Client: Which surface does this nanobody cover on its target, a DUF6883 domain-containing protein from Leptonema?

Target: MNSPAKLPYGDRARIDDSKITDYLLSLSHPVGSGKARFFLALGYDTESLKASLLSLAIAGEVVHHEVSPYGEKYVVDGTIVSPRSKEAYIRTVWIIDRGEKWPRLVTAHPQEAK

Starting nanobody: QVQLQESGGGLVQAGGSLRLSCAASGNTFNIYKMGWYRQAPGKEREFVASILIVGYPNYADSVKGRFTISRDNAKNTVYLQMNSLKPEDTAVYYCAVTKLSRVRGGGPEYYWGQGTQVTVSS

The predicted pose of the binder on its target:
């Protein structure tokens, strides 16, 4: 039996609050504003989005893993269910920085389901 | 495959309390969310409460402040503490589980219990 790939230490994953407030939910962010419109339309606030993304880190499966000079990058995809009960297929990107143990969120965005 | 076993329903007077439980068994490794829905006669099934694997709850407006959802991840069990019950809460209550798909790009898998009756008399 081949166990599904899990994010290492996913139950200890971390999300900087500023990643949520200043990027993923920031309508004024030059790169993240489209993501903010998406998550806000689903009814997310800072705490509920953080909770959904951390839950995906635990329950989701790694769909891509790569090593770099800066650490190890993991892509975890999955469907989240928003506070307004809307389903959305989301790609999350996590990194375990070189010399660290705990993954941290790099980004999250909607992903087309196949 | 996930099997859901509900318990705790019954008859109670208005203002009273009940606690529902739902244990999930079988293939539970990727359970993302557990929760409760209810259906009164002649009405559509409606959301009551849910809780994510990290313990973050969500409630329908009609039950906020009266109902509390909790889960025990080690037992794959979700609980619904229902206080200050009203006749309008009378319904069949269904446990629901959401699993993430193992297939890349797949949608969530939903599992439902058989339901437990809650009857609140005036």

Consultant: It covers the target's helix from Glu47 to Ala59, neighbouring strands bearing Thr79, Val81, Glu87 and Tyr89, and nearby loops. Numbering is sequential along each chain, not an antibody scheme. Every structure and binding outcome here is computed, not measured.

Client: Does Y56H/R104I/P108Y weaken or strengthen the binder's grip?

Consultant: It weakens the predicted grip greatly, leaving no reliable pose. In the starting design, our baseline, the binder's CDR2 Tyr56 lies against target Glu47, Ser48 and Ala51. In CDR3, Arg104 touches target Val63, and Pro108 touches target Thr79 and Glu87. No single replacement can be blamed.

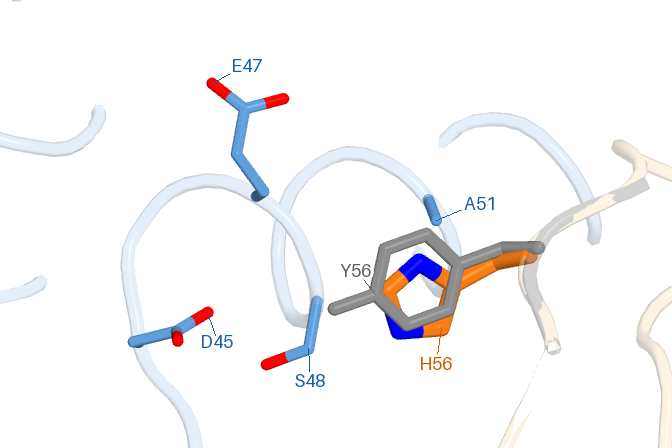
Y56H overlaid on the baseline pose near target Glu47, Ser48 and Ala51, with the old side chain gray, the new one orange and target residues blue. Only one of the repeated predictions is pictured each time, with dashes for its possible hydrogen bonds; the description keeps to bonds found in a majority of the models.

Client: Any binding benefit from F29S?

Consultant: None; it's a large predicted liability, and the docking becomes uncertain. The binder's CDR1 Phe29 rests against target Lys6. Serine probably cannot replace the ring's bulk, whether for covering the lysine or supporting the loop.

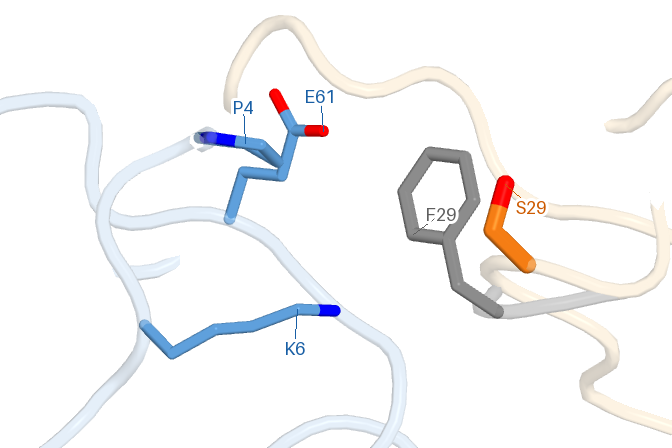
F29S overlaid on the baseline pose near target Pro4, Lys6 and Glu61.

Client: Should L100Q be avoided?

Consultant: No, it boosts predicted binding and becomes the baseline. The binder's CDR3 Leu100 touches only target Ala59. Glutamine keeps that contact, reaches target Leu56 and hydrogen-bonds to the backbone of target Thr79. Its amide apparently satisfies a polar group that leucine cannot.

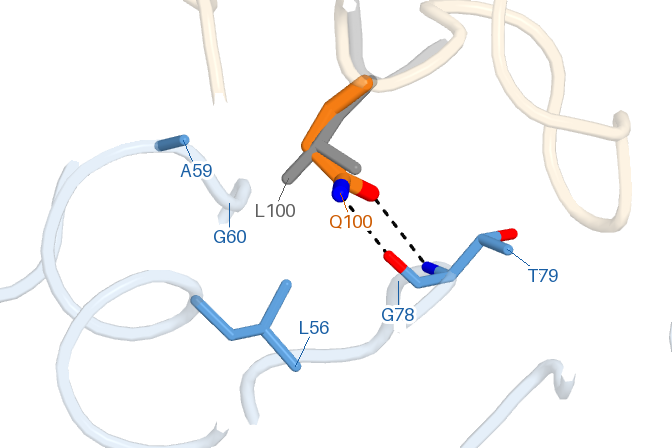
L100Q with target Leu56, Ala59 and Thr79.

Client: Weaker or stronger: the binder with Y32F?

Consultant: Neither, by prediction, so the baseline stays. The binder's CDR1 Tyr32 sits against target Ser55, Leu56, Ala59 and Ile80, while phenylalanine contacts target Val81 instead. Binder Gln100 gains contact with target Gly78, and binder Asn58 loses its hydrogen bond to the target's Pro83 backbone. The hydroxyl seems dispensable.

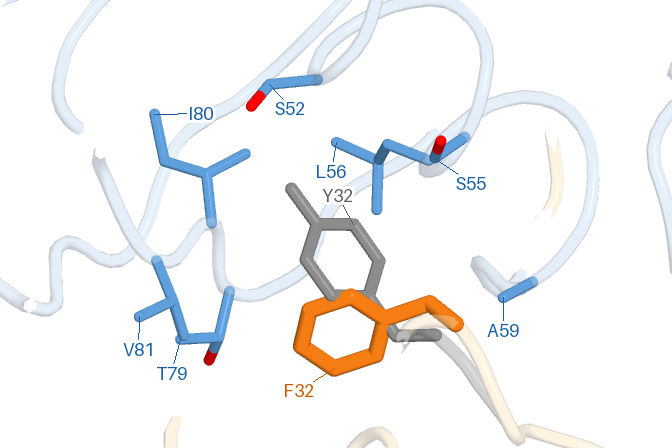
Y32F among target Ser55, Leu56, Ala59, Ile80 and Val81.

Client: Does Y32R loosen or tighten the hold?

Consultant: It loosens the modelled hold sharply, and no dependable pose emerges. Arginine trades the binder's ring for a flexible, charged chain, likely a poor match for target Leu56, Ala59 and Ile80.

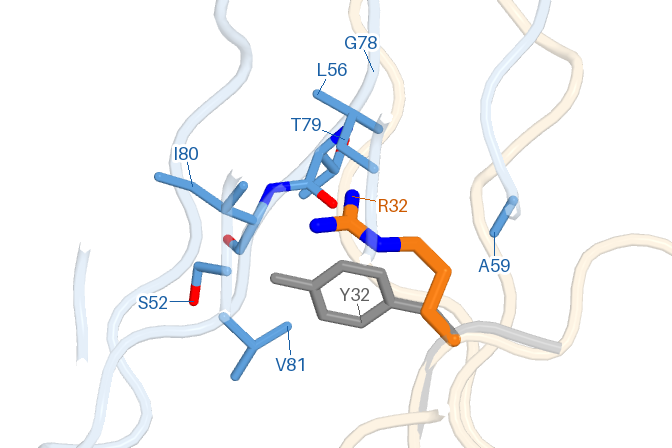
Y32R overlaid on the baseline pose near target Leu56, Ala59 and Ile80.

Client: Any gain from Y32Q?

Consultant: None; predicted binding is far worse, with no settled placement. Glutamine is uncharged, so charge alone cannot explain these losses. Since phenylalanine is tolerated, this largely nonpolar target patch probably favors an aromatic ring.

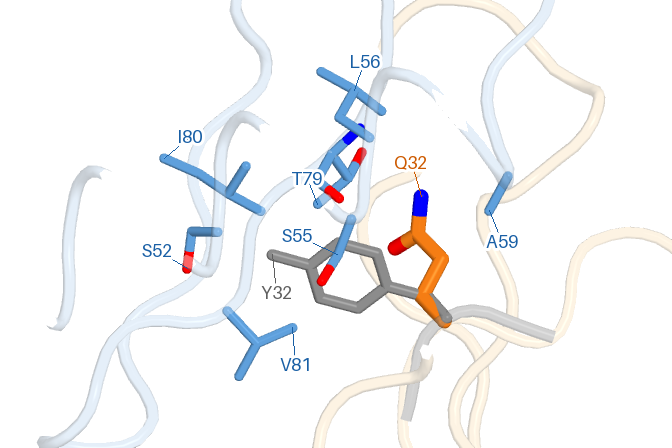
Y32Q overlaid on the baseline pose near target Ser55, Leu56 and Ile80.

Client: Should I steer clear of I53V/G107H/P108A?

Consultant: No, predicted binding improves, and all three replacements enter the baseline. In the binder's CDR2, Val53 keeps isoleucine's contacts with target Ser55 and Ile58. In CDR3, His107 grazes target Thr79 and Ala113, where glycine has no steady partner, and Ala108 rests on target Thr79 as proline does. Binder Gln100 also reaches target Gly78. These small shifts don't reveal which replacement helps.

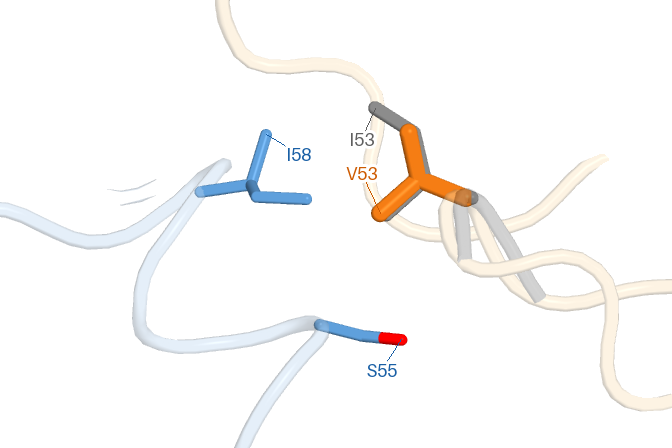
I53V beside target Ser55 and Ile58.

Client: Is the variant with Y56R weaker or stronger?

Consultant: Much weaker in the prediction, without a trustworthy pose. The binder's Tyr56 covers target Glu47, Ser48 and Ala51. Arginine could in principle pair with the glutamate, but the ring's flat face appears to matter more.

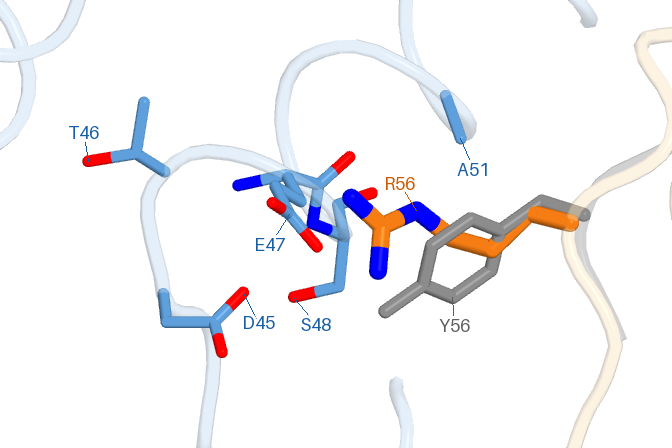
Y56R overlaid on the baseline pose near target Glu47, Ser48 and Ala51.

Client: What does Y56F do to the grip?

Consultant: The computed grip is essentially unchanged, and the baseline keeps tyrosine. Phenylalanine covers the same target residues, Glu47, Ser48 and Ala51, which suggests that the ring does the work and the hydroxyl adds little.

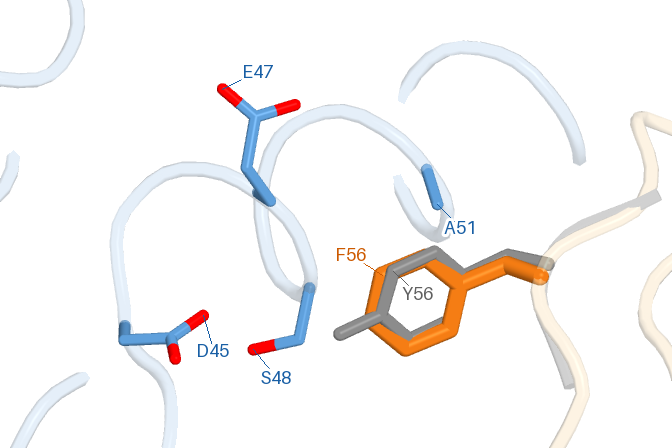
Y56F against target Glu47, Ser48 and Ala51.

Client: Does V54M bring any benefit?

Consultant: No, it's a major predicted liability, leaving the binder's position unresolved. The binder's CDR2 Val54 nestles against Ala51, Leu54 and Ser55 on the target helix. Methionine is also nonpolar, but may be too long for this spot.

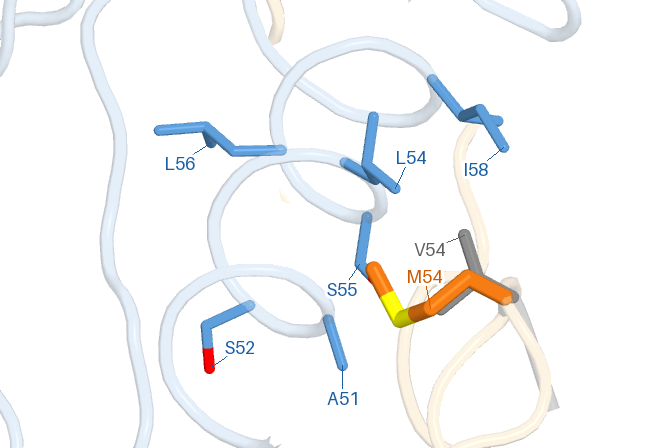
V54M overlaid on the baseline pose near target Ala51, Leu54 and Ser55.

Client: Is L52F one to avoid?

Consultant: Yes, expected binding drops steeply, and no convincing complex forms. The binder's CDR2 Leu52 meets target Ala51. That small residue lets the helix approach closely, so a rigid ring plausibly crowds it.

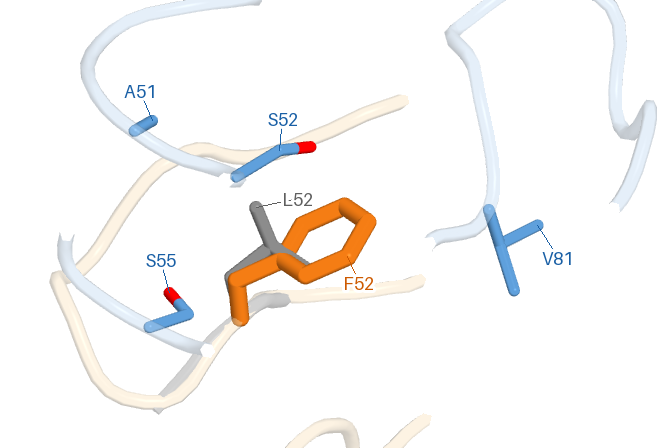
L52F overlaid on the baseline pose near target Ala51, Ser52 and Ser55.

Client: Weaker or stronger with V54S?

Consultant: Far weaker, as modelled, with no reliable docking. Serine offers less nonpolar surface than valine to target Ala51, Leu54 and Ser55. Taken with methionine, this suggests the binder needs both compactness and hydrophobicity here.

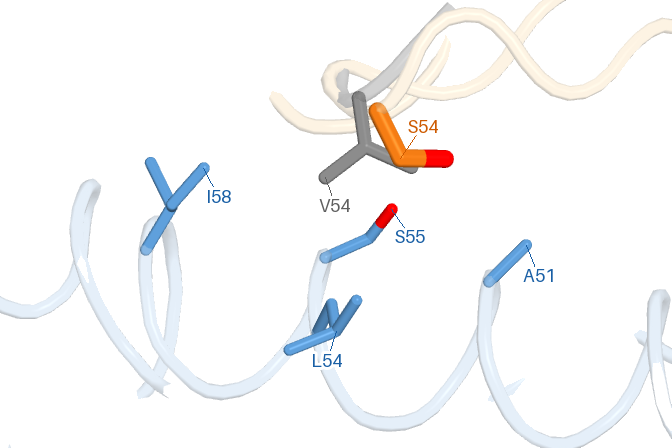
V54S overlaid on the baseline pose near target Ala51, Leu54 and Ser55.

Client: Does Y110M weaken or strengthen the hold?

Consultant: It weakens the predicted hold severely, and the pose becomes uncertain. The binder's CDR3 Tyr110 hydrogen-bonds to target Glu87. Methionine has no hydroxyl to offer that carboxylate, though losing the ring may also matter.

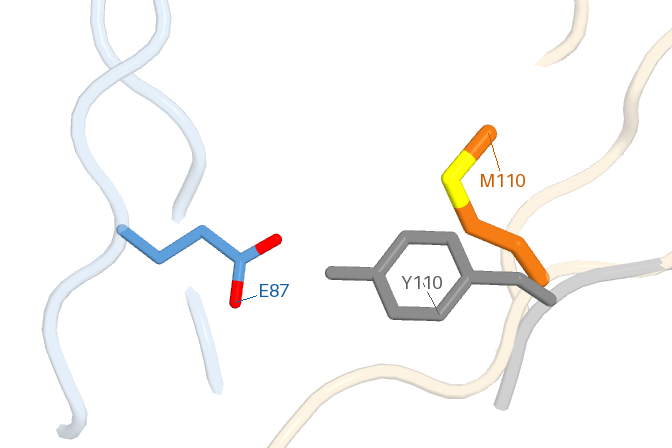
Y110M overlaid on the baseline pose near target Glu87.

Client: Any advantage in V53A?

Consultant: None; it's a large computed setback. Like valine, binder Ala53 touches target Ser55 and Ile58, and the backbones of binder Ala53 and Val54 even gain hydrogen bonds to target Ser55. Binder Asn58 loses its bond to target Pro83, but that also happens in the neutral Y32F variant. The contacts don't explain the drop; alanine may simply fill too little space.

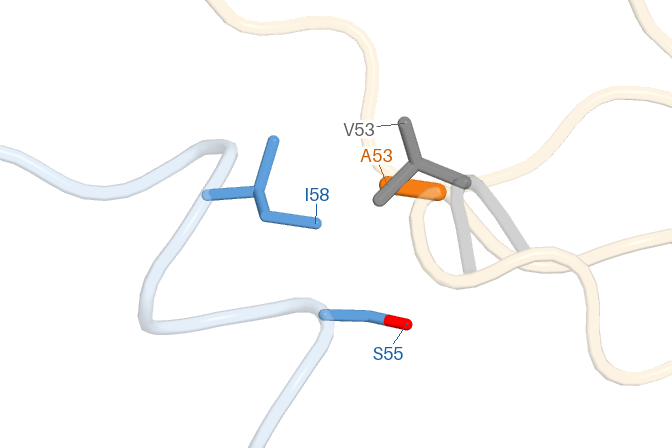
V53A beside target Ser55 and Ile58.

Client: Should G105W be avoided?

Consultant: Yes, predicted binding falls heavily, with no credible pose. The binder's CDR3 Gly105 uses its backbone to hydrogen-bond with target Tyr89 and the backbone of target Lys114. Such a close approach probably leaves no room for tryptophan.

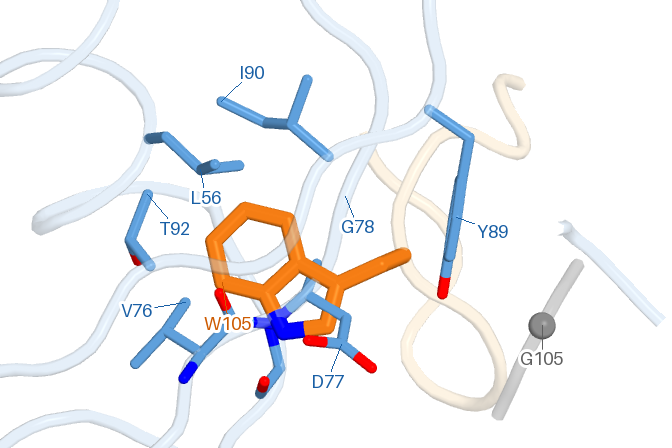
G105W overlaid on the baseline pose near target Val76, Gly78 and Tyr89.

Client: Is the binder weaker or stronger with N58V?

Consultant: Stronger, by prediction, and this variant becomes the baseline. At the end of the binder's CDR2, Asn58 hydrogen-bonds to the backbone of target Pro83, whereas valine rests against that proline. Binder His107 also gains a hydrogen bond to the target's Lys114 backbone. Nonpolar contact with proline may be worth more than a polar bond that competes with water.

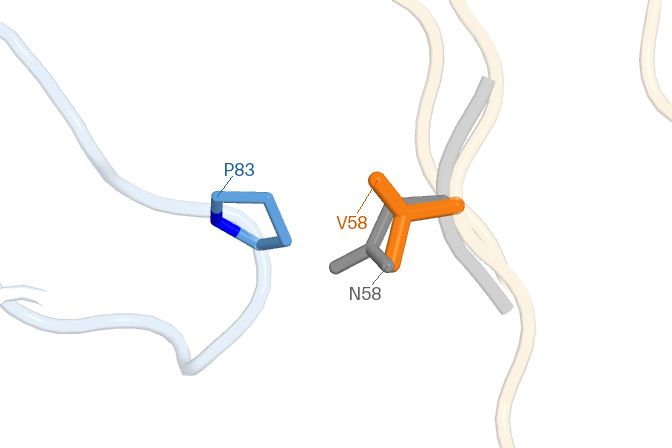
N58V beside target Pro83.

Client: How does Y32D/G106L/A108N affect the grip?

Consultant: It greatly weakens the predicted grip, leaving no dependable arrangement. In this baseline, binder Tyr32 contacts target Ser55, Leu56, Ala59, Ile80 and Val81, and hydrogen-bonds to target Ser52 and the Val81 backbone. Binder Gly106 skims target Tyr89, and binder Ala108 touches target Thr79. Losing the ring fits the earlier results at position 32, but the replacements aren't separated here.

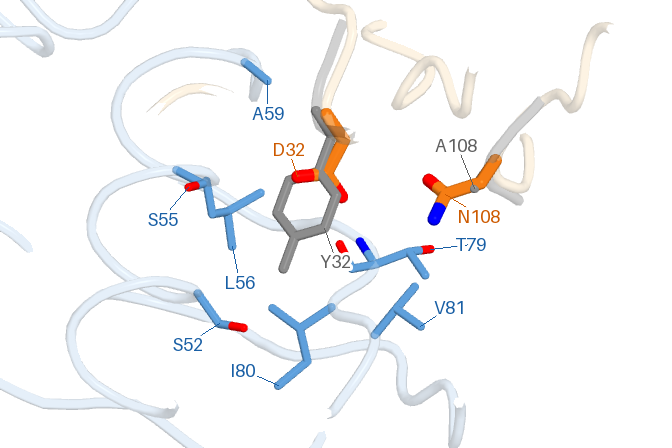
Y32D and A108N overlaid on the baseline pose near target Ser52, Leu56, Thr79 and Val81.

Client: Which design comes out best?

Consultant: The one carrying I53V/N58V/L100Q/G107H/P108A. It is predicted to bind far better than the start, with a confidently modelled interface.

Final nanobody: QVQLQESGGGLVQAGGSLRLSCAASGNTFNIYKMGWYRQAPGKEREFVASILVVGYPVYADSVKGRFTISRDNAKNTVYLQMNSLKPEDTAVYYCAVTKQSRVRGGHAEYYWGQGTQVTVSS

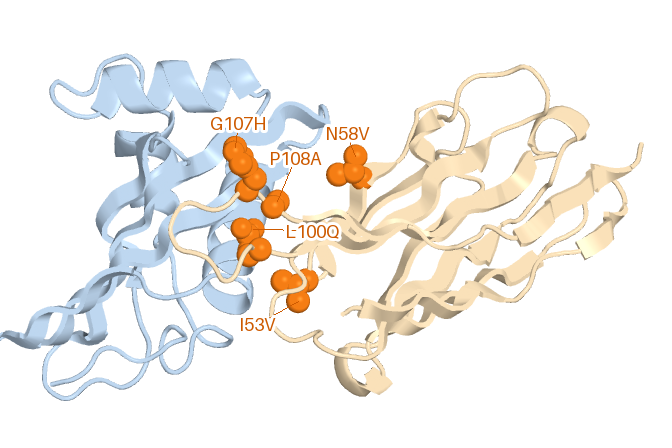
The final complex, with the target pale blue, the binder pale orange and side chains that differ from the start as orange spheres.

Client: So what does this target want from a binder?

Consultant: Against its helix, the predictions favor aromatic rings at binder positions 32 and 56, leucine at 52, and branched nonpolar residues at 53 and 54. They also favor phenylalanine at binder position 29, near target Lys6, and valine at 58, against target Pro83.

In the binder's CDR3, they favor hydrogen bonding: Gln100 to the target's Thr79 backbone, Gly105 to target Tyr89 and Lys114, and Tyr110 to target Glu87. Binder Arg102 forms a salt bridge with target Glu61, though no variant tests it, and His107 and Ala108 are supported only as part of a group.

The predictions argue against swapping the binder's interface rings for nonaromatic side chains, adding bulk at 52, 54 or 105, and shrinking 53 to alanine or 54 to serine.